# Changing a nanobody against an SCP2 domain-containing protein

The target is an SCP2 domain-containing protein from unclassified Nitrospirota.

Target sequence: MTVIELGIGTEENGLANIFFELIRQNIERIPEKINDLQRLNATVGFFANDIDVSALLRFQNGQLIIDGKISEEPEIKIIADSETILNLSRIRIIAGLPYYFDETGRDIINRLFAGRLKIKGLFAHPIKLTRLTRIMSVM

Starting nanobody, numbered sequentially rather than by an antibody scheme: QVQLVESGGGLVQAGDSLRLSCAASGRTSIIYRMGWFRQAPGKERERVASINVLLGSTDYADSVKGRFTISRDNAKRTLYLQMNTLKPEDTAVYYCAARLLTGAKYWGQGTQVTVSS

Predicted starting complex, target first:
């Protein structure tokens, strides 16, 4: 059984709250995503640099706790403006893998190449990042 | 900074329908939730309905479920409240509200809805 909870500092943190709503809705709609949640053990920090808001997703033992403060150093850091961060949820999943050849995927790749999207820990954790993408995609 | 302007209020008879609109302007790209609140004289402001503008999920107060519908036109940046089967107890000033990813909350000036018996 998987539990998704809001943790500390979330009362006035819209980024944390929308991740909570997004992931809960995703699993309700596509229950198979629970398999990725059960197998992911990671800490992921999202940093919306245009609005100075951050959220920490703590995946452990089939549970997800979302903090509205950076309570520990995340092993994966995703740094971009808020629109880019939210648009990451629009990456399509085709045959279980992220698809980067449509308009959304190409825009995200362009932003990554241009330095407007930074993913620290990408090369050390490709499987974790793939699972995270499958969990968070609304497509 | 976000500005919200409500319209569509008025005087109607019990059983009638009314549609409220709320036009949003300014930095609307970081709004993640919008909603309608109402305040009758001598009462506290209460939530009527809300919508997550990015995910589309909605929530309603029990007193309006099945009668009121919240919706949004993303292209026009306009929030709607369709109010059907109006009752005198729905009489209130109706306020549009928006919550931003930053946690900031903005209110409109309100529009009066009066339902006579």
């Amino acid at each position: 059984m998987t539990v998704i909870e809001l943790g500390i500092g979330t009362e006035e943190n819209g980024l944390a709250n929308i991740f909570f709503e997004l992931i809960r809705q995703n699993i309700e709609r596509i229950p198979e995503k629970i398999n990725d949640l059960q197998r992911l053990n990671a800490t992921v920090g999202f940093f919306a640099n245009d609005i100075d808001v951050s959220a920490l997703l703590r995946f452990q033992n089939g549970q997800l706790i979302i903090d509205g403060k950076i309570s520990e150093e995340p092993e994966i850091k995703i740094i971009a403006d808020s629109e880019t961060i939210l648009n990451l949820s629009r990456i399509r999943i085709i045959a279980g893998l992220p698809y980067y050849f449509d308009e959304t995927g190409r825009d995200i790749i362009n932003r990554l190449f241009a330095g407007r999207l930074k993913i620290k820990g990408l090369f050390a954790h490709p499987i974790k990042l793939t699972r995270l993408t499958r969990i968070m995609s609304v497509m | 900074q976000v500005q919200l302007v409500e319209s569509g209020g008025g005087l109607v008879q019990a059983g009638d329908s009314l549609r409220l609109s709320c036009a949003a302007s300014g930095r609307t790209s970081i709004i993640y939730r919008m909603g309608w609140f109402r305040q009758a004289p001598g009462k506290e402001r209460e939530r009527v309905a809300s919508i997550n503008v990015l995910l589309g999920s909605t929530d309603y107060a029990d007193s309006v479920k099945g009668r009121f519908t919240i919706s949004r036109d993303n292209a026009k940046r306009t929030l709607y409240l369709q109010m059907n089967t109006l009752k005198p107890e729905d009489t209130a000033v109706y306020y549009c509200a928006a919550r931003l990813l930053t946690g900031a909350k903005y209110w409109g000036q309100g529009t009066q809805v009066t339902v006579s018996s």

Every structure and binding effect here is computed, not measured.

## 1. N52I

Does N52I disrupt the binder's association with the target? No, association is predicted to improve. In the binder's CDR2, N52 hydrogen-bonds to E21 on a target helix, whereas isoleucine packs against that residue. Binder R33 already offers E21 a salt bridge, so covering the glutamate's nonpolar stem may be worth more than another polar partner. This candidate becomes the running best.

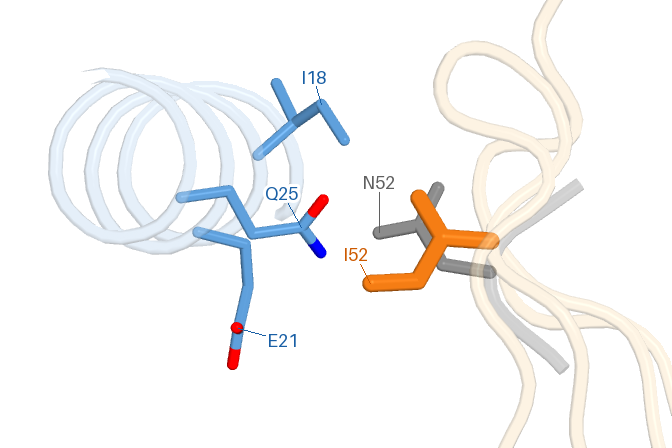
N52I near target I18, E21 and Q25, with the old side chain gray, the new one orange and target residues blue. Here and below, any dashes link polar atoms that lie close in one sampled model; a bond that most other predictions lack is treated as absent in the text.

## 2. L54R

Suppose our budget covers only candidates that improve binding. Does L54R qualify? It doesn't; predicted binding is flat. The CDR2 leucine grazes target I18, L22, L86 and S89, while arginine rests on L86 and hydrogen-bonds to N87. That bond may only repay the cost of bringing a charge to a largely hydrophobic patch. L54 stays.

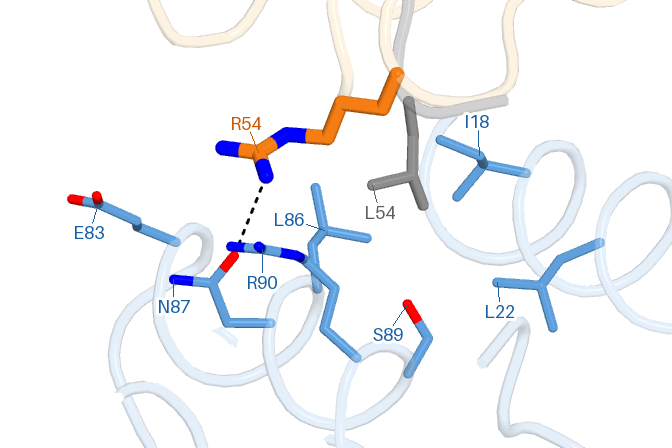
L54R near target I18, L22, L86 and N87.

## 3. L100P

Would L100P hurt the binder's grip? Yes, it is expected to weaken binding. Either residue at this CDR3 position only brushes target G14, so look further away. Binder R27 loses its salt bridge to target D50, and binder I30 and T102 leave target I51. I30 moves onto target S82 and L86, and binder L54 also settles on L86. Proline restricts the backbone and may reposition the loops, here without profit. We keep L100.

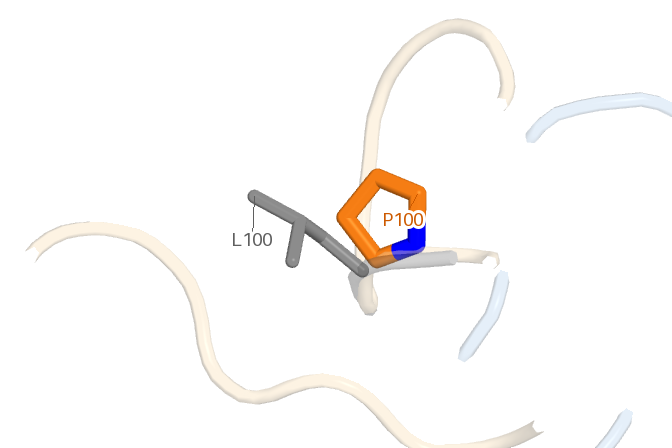
L100P, with no target residue close enough to draw.

## 4. L101V

Is it true that L101V would leave binding unaffected? No, predicted binding drops sharply. In CDR3, L101 packs against target G14 and I51 and forms a backbone hydrogen bond with G14. Valine keeps that bond, adds one to target L15, and packs on I51 and L86. Meanwhile binder I30 loses target I51, and binder L55 loses I18 while gaining V138. The shorter, branched side chain may seat the binder less well, though the contacts hardly explain so large a fall. L101 stays.

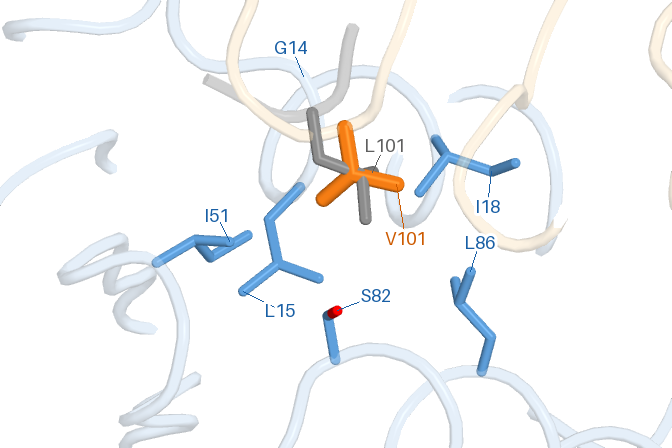
L101V near target G14, L15, I51 and L86.

## 5. S57Q

Would you keep S57Q or drop it? Drop it; modelled binding suffers. The CDR2 serine hydrogen-bonds to target Q25, but the longer glutamine merely skims E21, R24 and Q25. Giving up a bond without a replacement is the likely cost.

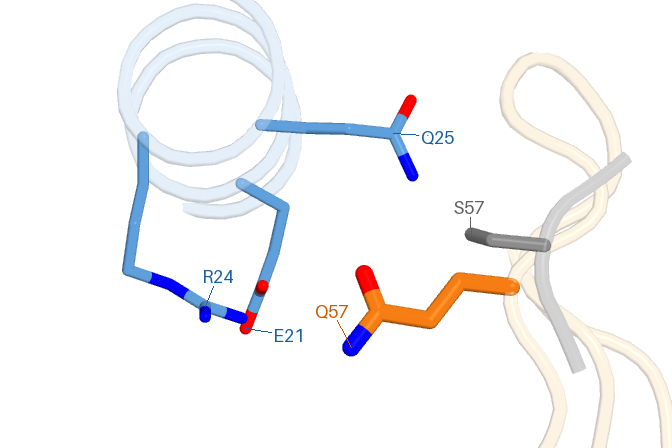
S57Q near target E21, R24 and Q25.

## 6. L55M

Does L55M disrupt association? No, association is predicted to be unaffected. Leucine and methionine both lie against target I18, E21 and L22, so this CDR2 site seems content with either hydrophobic side chain. The running best keeps leucine.

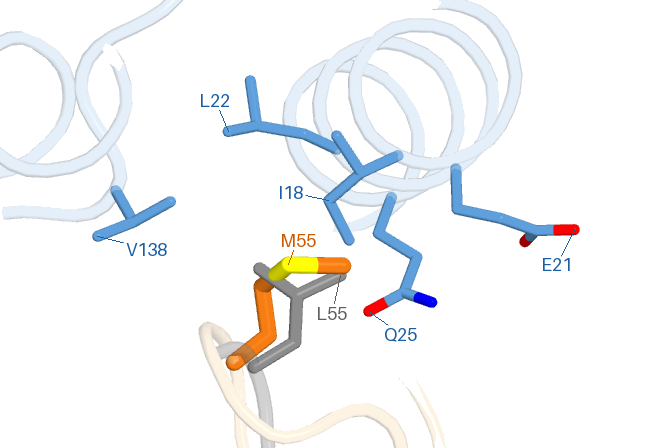
L55M near target I18, E21 and L22.

## 7. V53P

Does V53P earn a place in a budget reserved for improvements? It does; computed binding goes up. Neither residue makes steady contact with the target, but the CDR2 neighbours shift. Binder I52 gains packing on target I18 as L55 gives it up, and binder S57 loses its bond to target Q25. Proline may help indirectly, by holding the loop in a favorable shape. The running best now carries N52I/V53P.

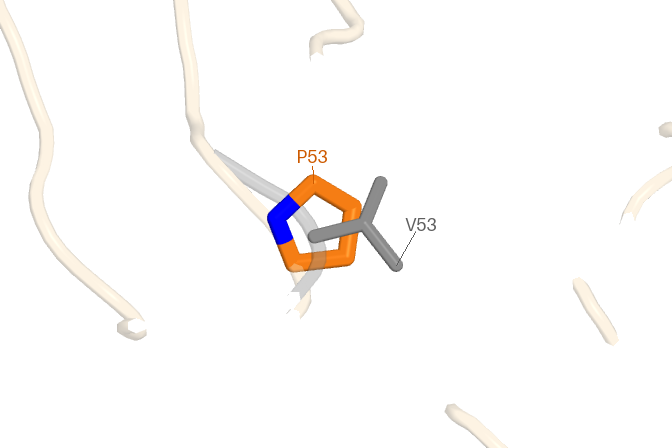
V53P, with no target residue close enough to draw.

## 8. T102N

Would T102N loosen the binder's hold? No, predicted binding holds steady. At this CDR3 position, asparagine leans on target I51 just as threonine does. Binder L101 gains a backbone bond to target L15 but stops packing on G14, and binder I30 leaves target I51. These shifts may cancel, and T102 stays.

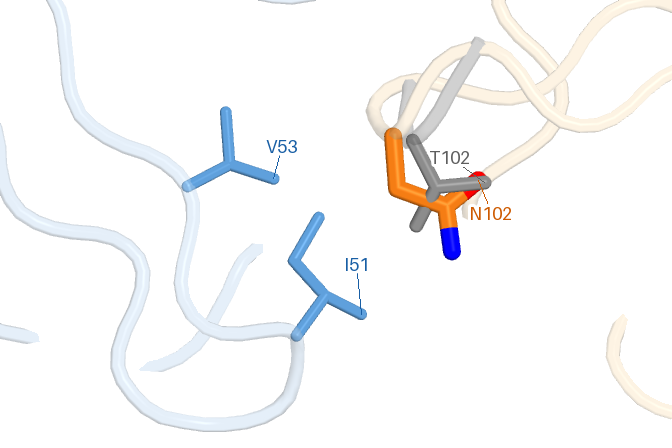
T102N near target I51 and V53.

## 9. I30S/I52F/L55M/T102A

Is it true that I30S/I52F/L55M/T102A would leave binding unaffected? Yes, essentially so in the prediction. The smaller binder residues, S30 in CDR1 and A102 in CDR3, give up firm contact with target I51. In CDR2, F52 keeps target I18 and E21, M55 takes up I18 as L54 loses it, and S57 regains its bond to target Q25. Gains may offset losses, but we cannot judge any change separately. None is carried forward.

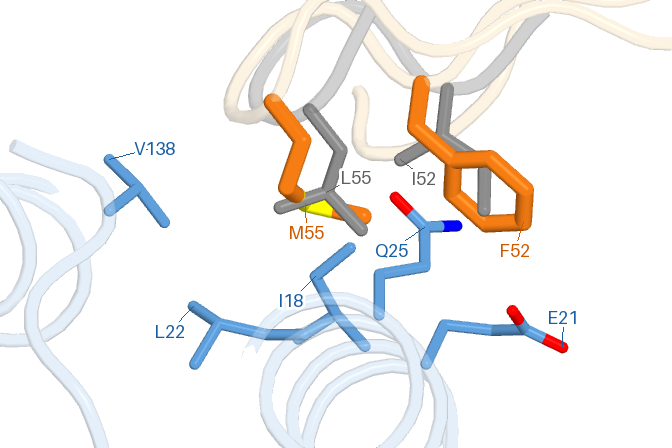
L55M and I52F near target I18, E21 and L22.

## 10. G103M

Should we keep G103M or drop it? It makes little difference; predicted binding doesn't shift. The CDR3 glycine just reaches target E12, whereas methionine lies along E12, N13 and G14. Binder L55 gains a backbone bond to target Q25, and binder Y32 loses G14. Covering this rather polar stretch with a hydrophobic side chain apparently earns little, so the running best keeps glycine.

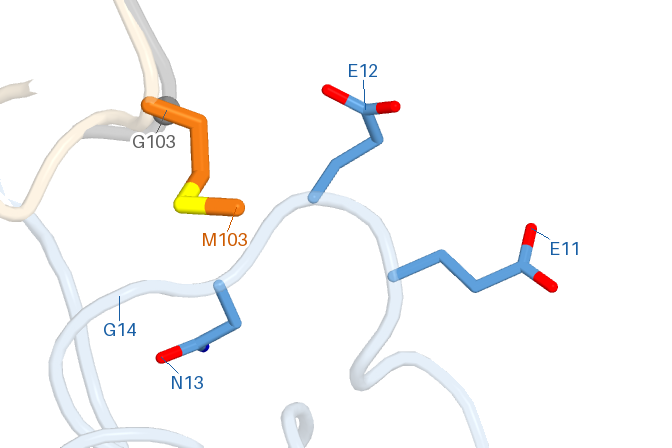
G103M near target E12, N13 and G14.

## 11. L100P

With P53 in place, does L100P disrupt association? Yes, the model has association weakening. Binder position 100 still only grazes target G14. Again binder R27 parts from target D50 and binder I30 leaves target I51, this time for S82, E83 and L86. The repeated shift suggests that proline drives it, and the candidate is set aside.

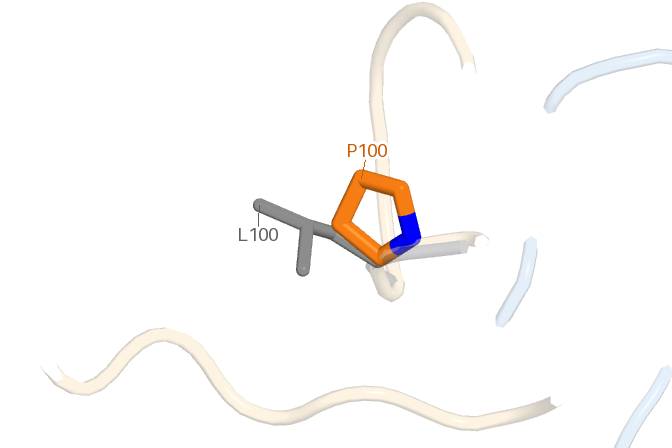
L100P, with no target residue near enough to show.

## 12. S57Q

With P53 in place, does S57Q qualify for our improvements-only budget? It doesn't; computed binding is level. Binder S57 now has only a passing contact with target Q25, and glutamine hydrogen-bonds to E21. Serine no longer has a bond to lose, which may be why the earlier penalty disappears. The running best is unchanged.

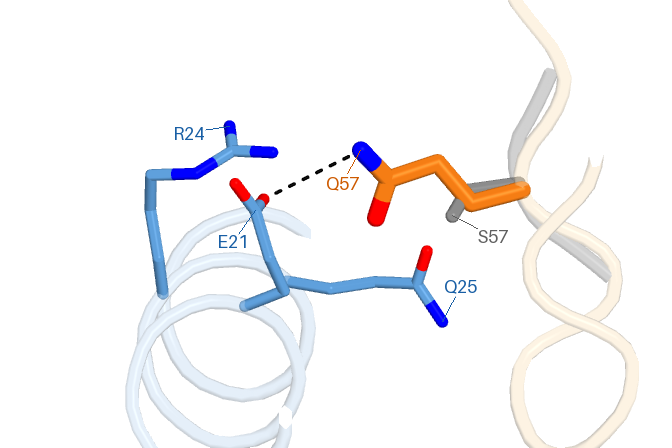
S57Q beside target E21, R24 and Q25.

## 13. I52F/L55F/L101V/T102E

Would I52F/L55F/L101V/T102E hurt the grip? Yes, it is predicted to weaken binding greatly. Binder F52 loses target I18, while F55 spreads over I18, E21, L22 and Q25. Binder V101 adds packing on target L15 and I18, and E102 stays on I51, bringing a negative charge near target D52. Binder R27 loses target D50, and binder I30 trades I51 for L86. L101V is a suspect, given its result alone, but the others may contribute. We keep none of them.

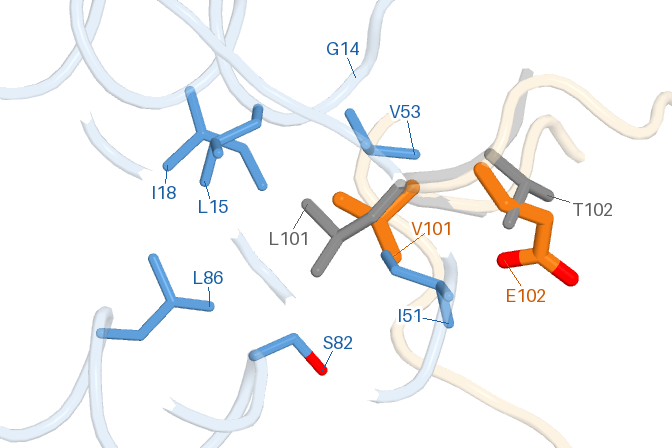
L101V and T102E near target G14, L15, I18 and I51.

## 14. L54F/S57Q/L100P/T102N

Is it true that L54F/S57Q/L100P/T102N would leave binding unaffected? No, predicted binding rises. Binder F54 retains leucine's packing on target I18 and L86 and adds both packing and a backbone hydrogen bond with R90. Binder Q57 bonds to target E21. Binder N102 goes from threonine's packing on target I51 to bonding with the backbone of I51 and D52 and resting on V53.

With P100, still hardly touching the target, we again see the R27 salt bridge break and binder I30 move to target S82, E83 and L86. That shift therefore need not be harmful. S57Q, L100P and T102N each brought no gain alone, so the benefit may come from F54, from cooperation, or from both. This candidate becomes the running best.

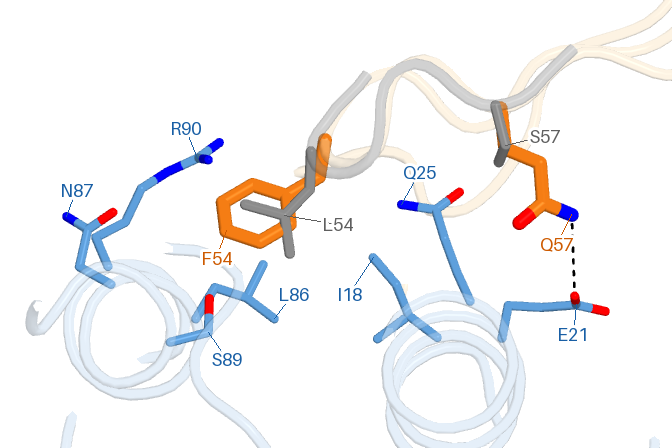
L54F and S57Q near target I18, E21, L86 and R90.

## 15. F54I

Would you keep F54I or drop it? Drop it; predicted binding suffers. Isoleucine holds on to target I18 and L86 but loses both the packing and the bond with R90. Binder I52 also loses target I18, and binder N102 its bond to target D52, although binder L55 gains a backbone bond to Q25. The aromatic ring seems to supply a reach that isoleucine lacks, so F54 stays.

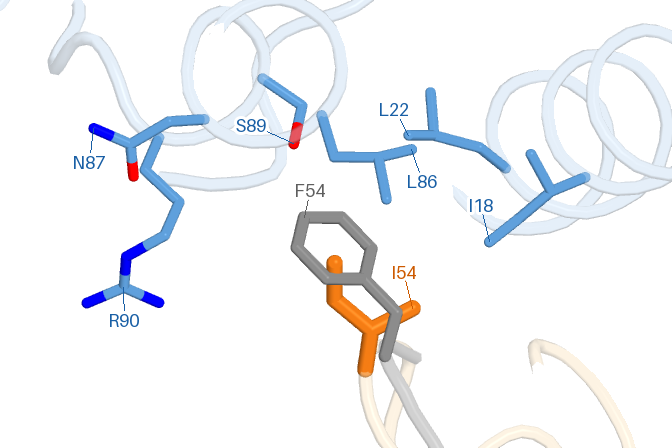
F54I near target I18, L86 and R90.

## What this target wants

The best design is candidate 14, which carries N52I/V53P/L54F/S57Q/L100P/T102N and is predicted to bind far better than the starting nanobody.

Final sequence: QVQLVESGGGLVQAGDSLRLSCAASGRTSIIYRMGWFRQAPGKERERVASIIPFLGQTDYADSVKGRFTISRDNAKRTLYLQMNTLKPEDTAVYYCAARPLNGAKYWGQGTQVTVSS

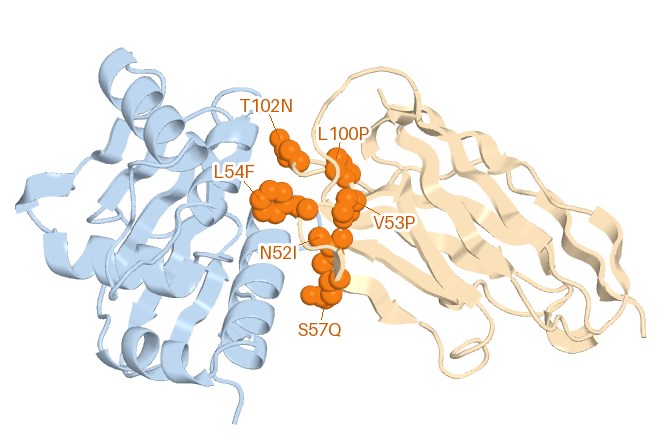
The final complex, with the target pale blue, the binder pale orange and the side chains that differ from the start as orange spheres.

The predictions favor hydrophobic CDR2 side chains on the target's helices: isoleucine at 52 against I18 and E21, phenylalanine at 54 across I18, L86 and R90, and leucine or methionine at 55 against L22. Proline at 53 appears to support them. Target E21 takes a salt bridge from binder R33 and a hydrogen bond from Q57. In CDR1, Y32 covers the same helix, and I30 packs around target L86.

In CDR3, the predictions favor leucine at 101, against target G14 and I51. The target's backbone supplies hydrogen-bond partners: E11 for binder R99, G14 and L15 for L101, I51 and D52 for N102, and E12 for G103.

They argue against valine at binder position 101, isoleucine in place of F54, and L100P alone. P100, Q57 and N102 appear in an improved design only together and alongside F54, so the predictions favor carrying them as a set.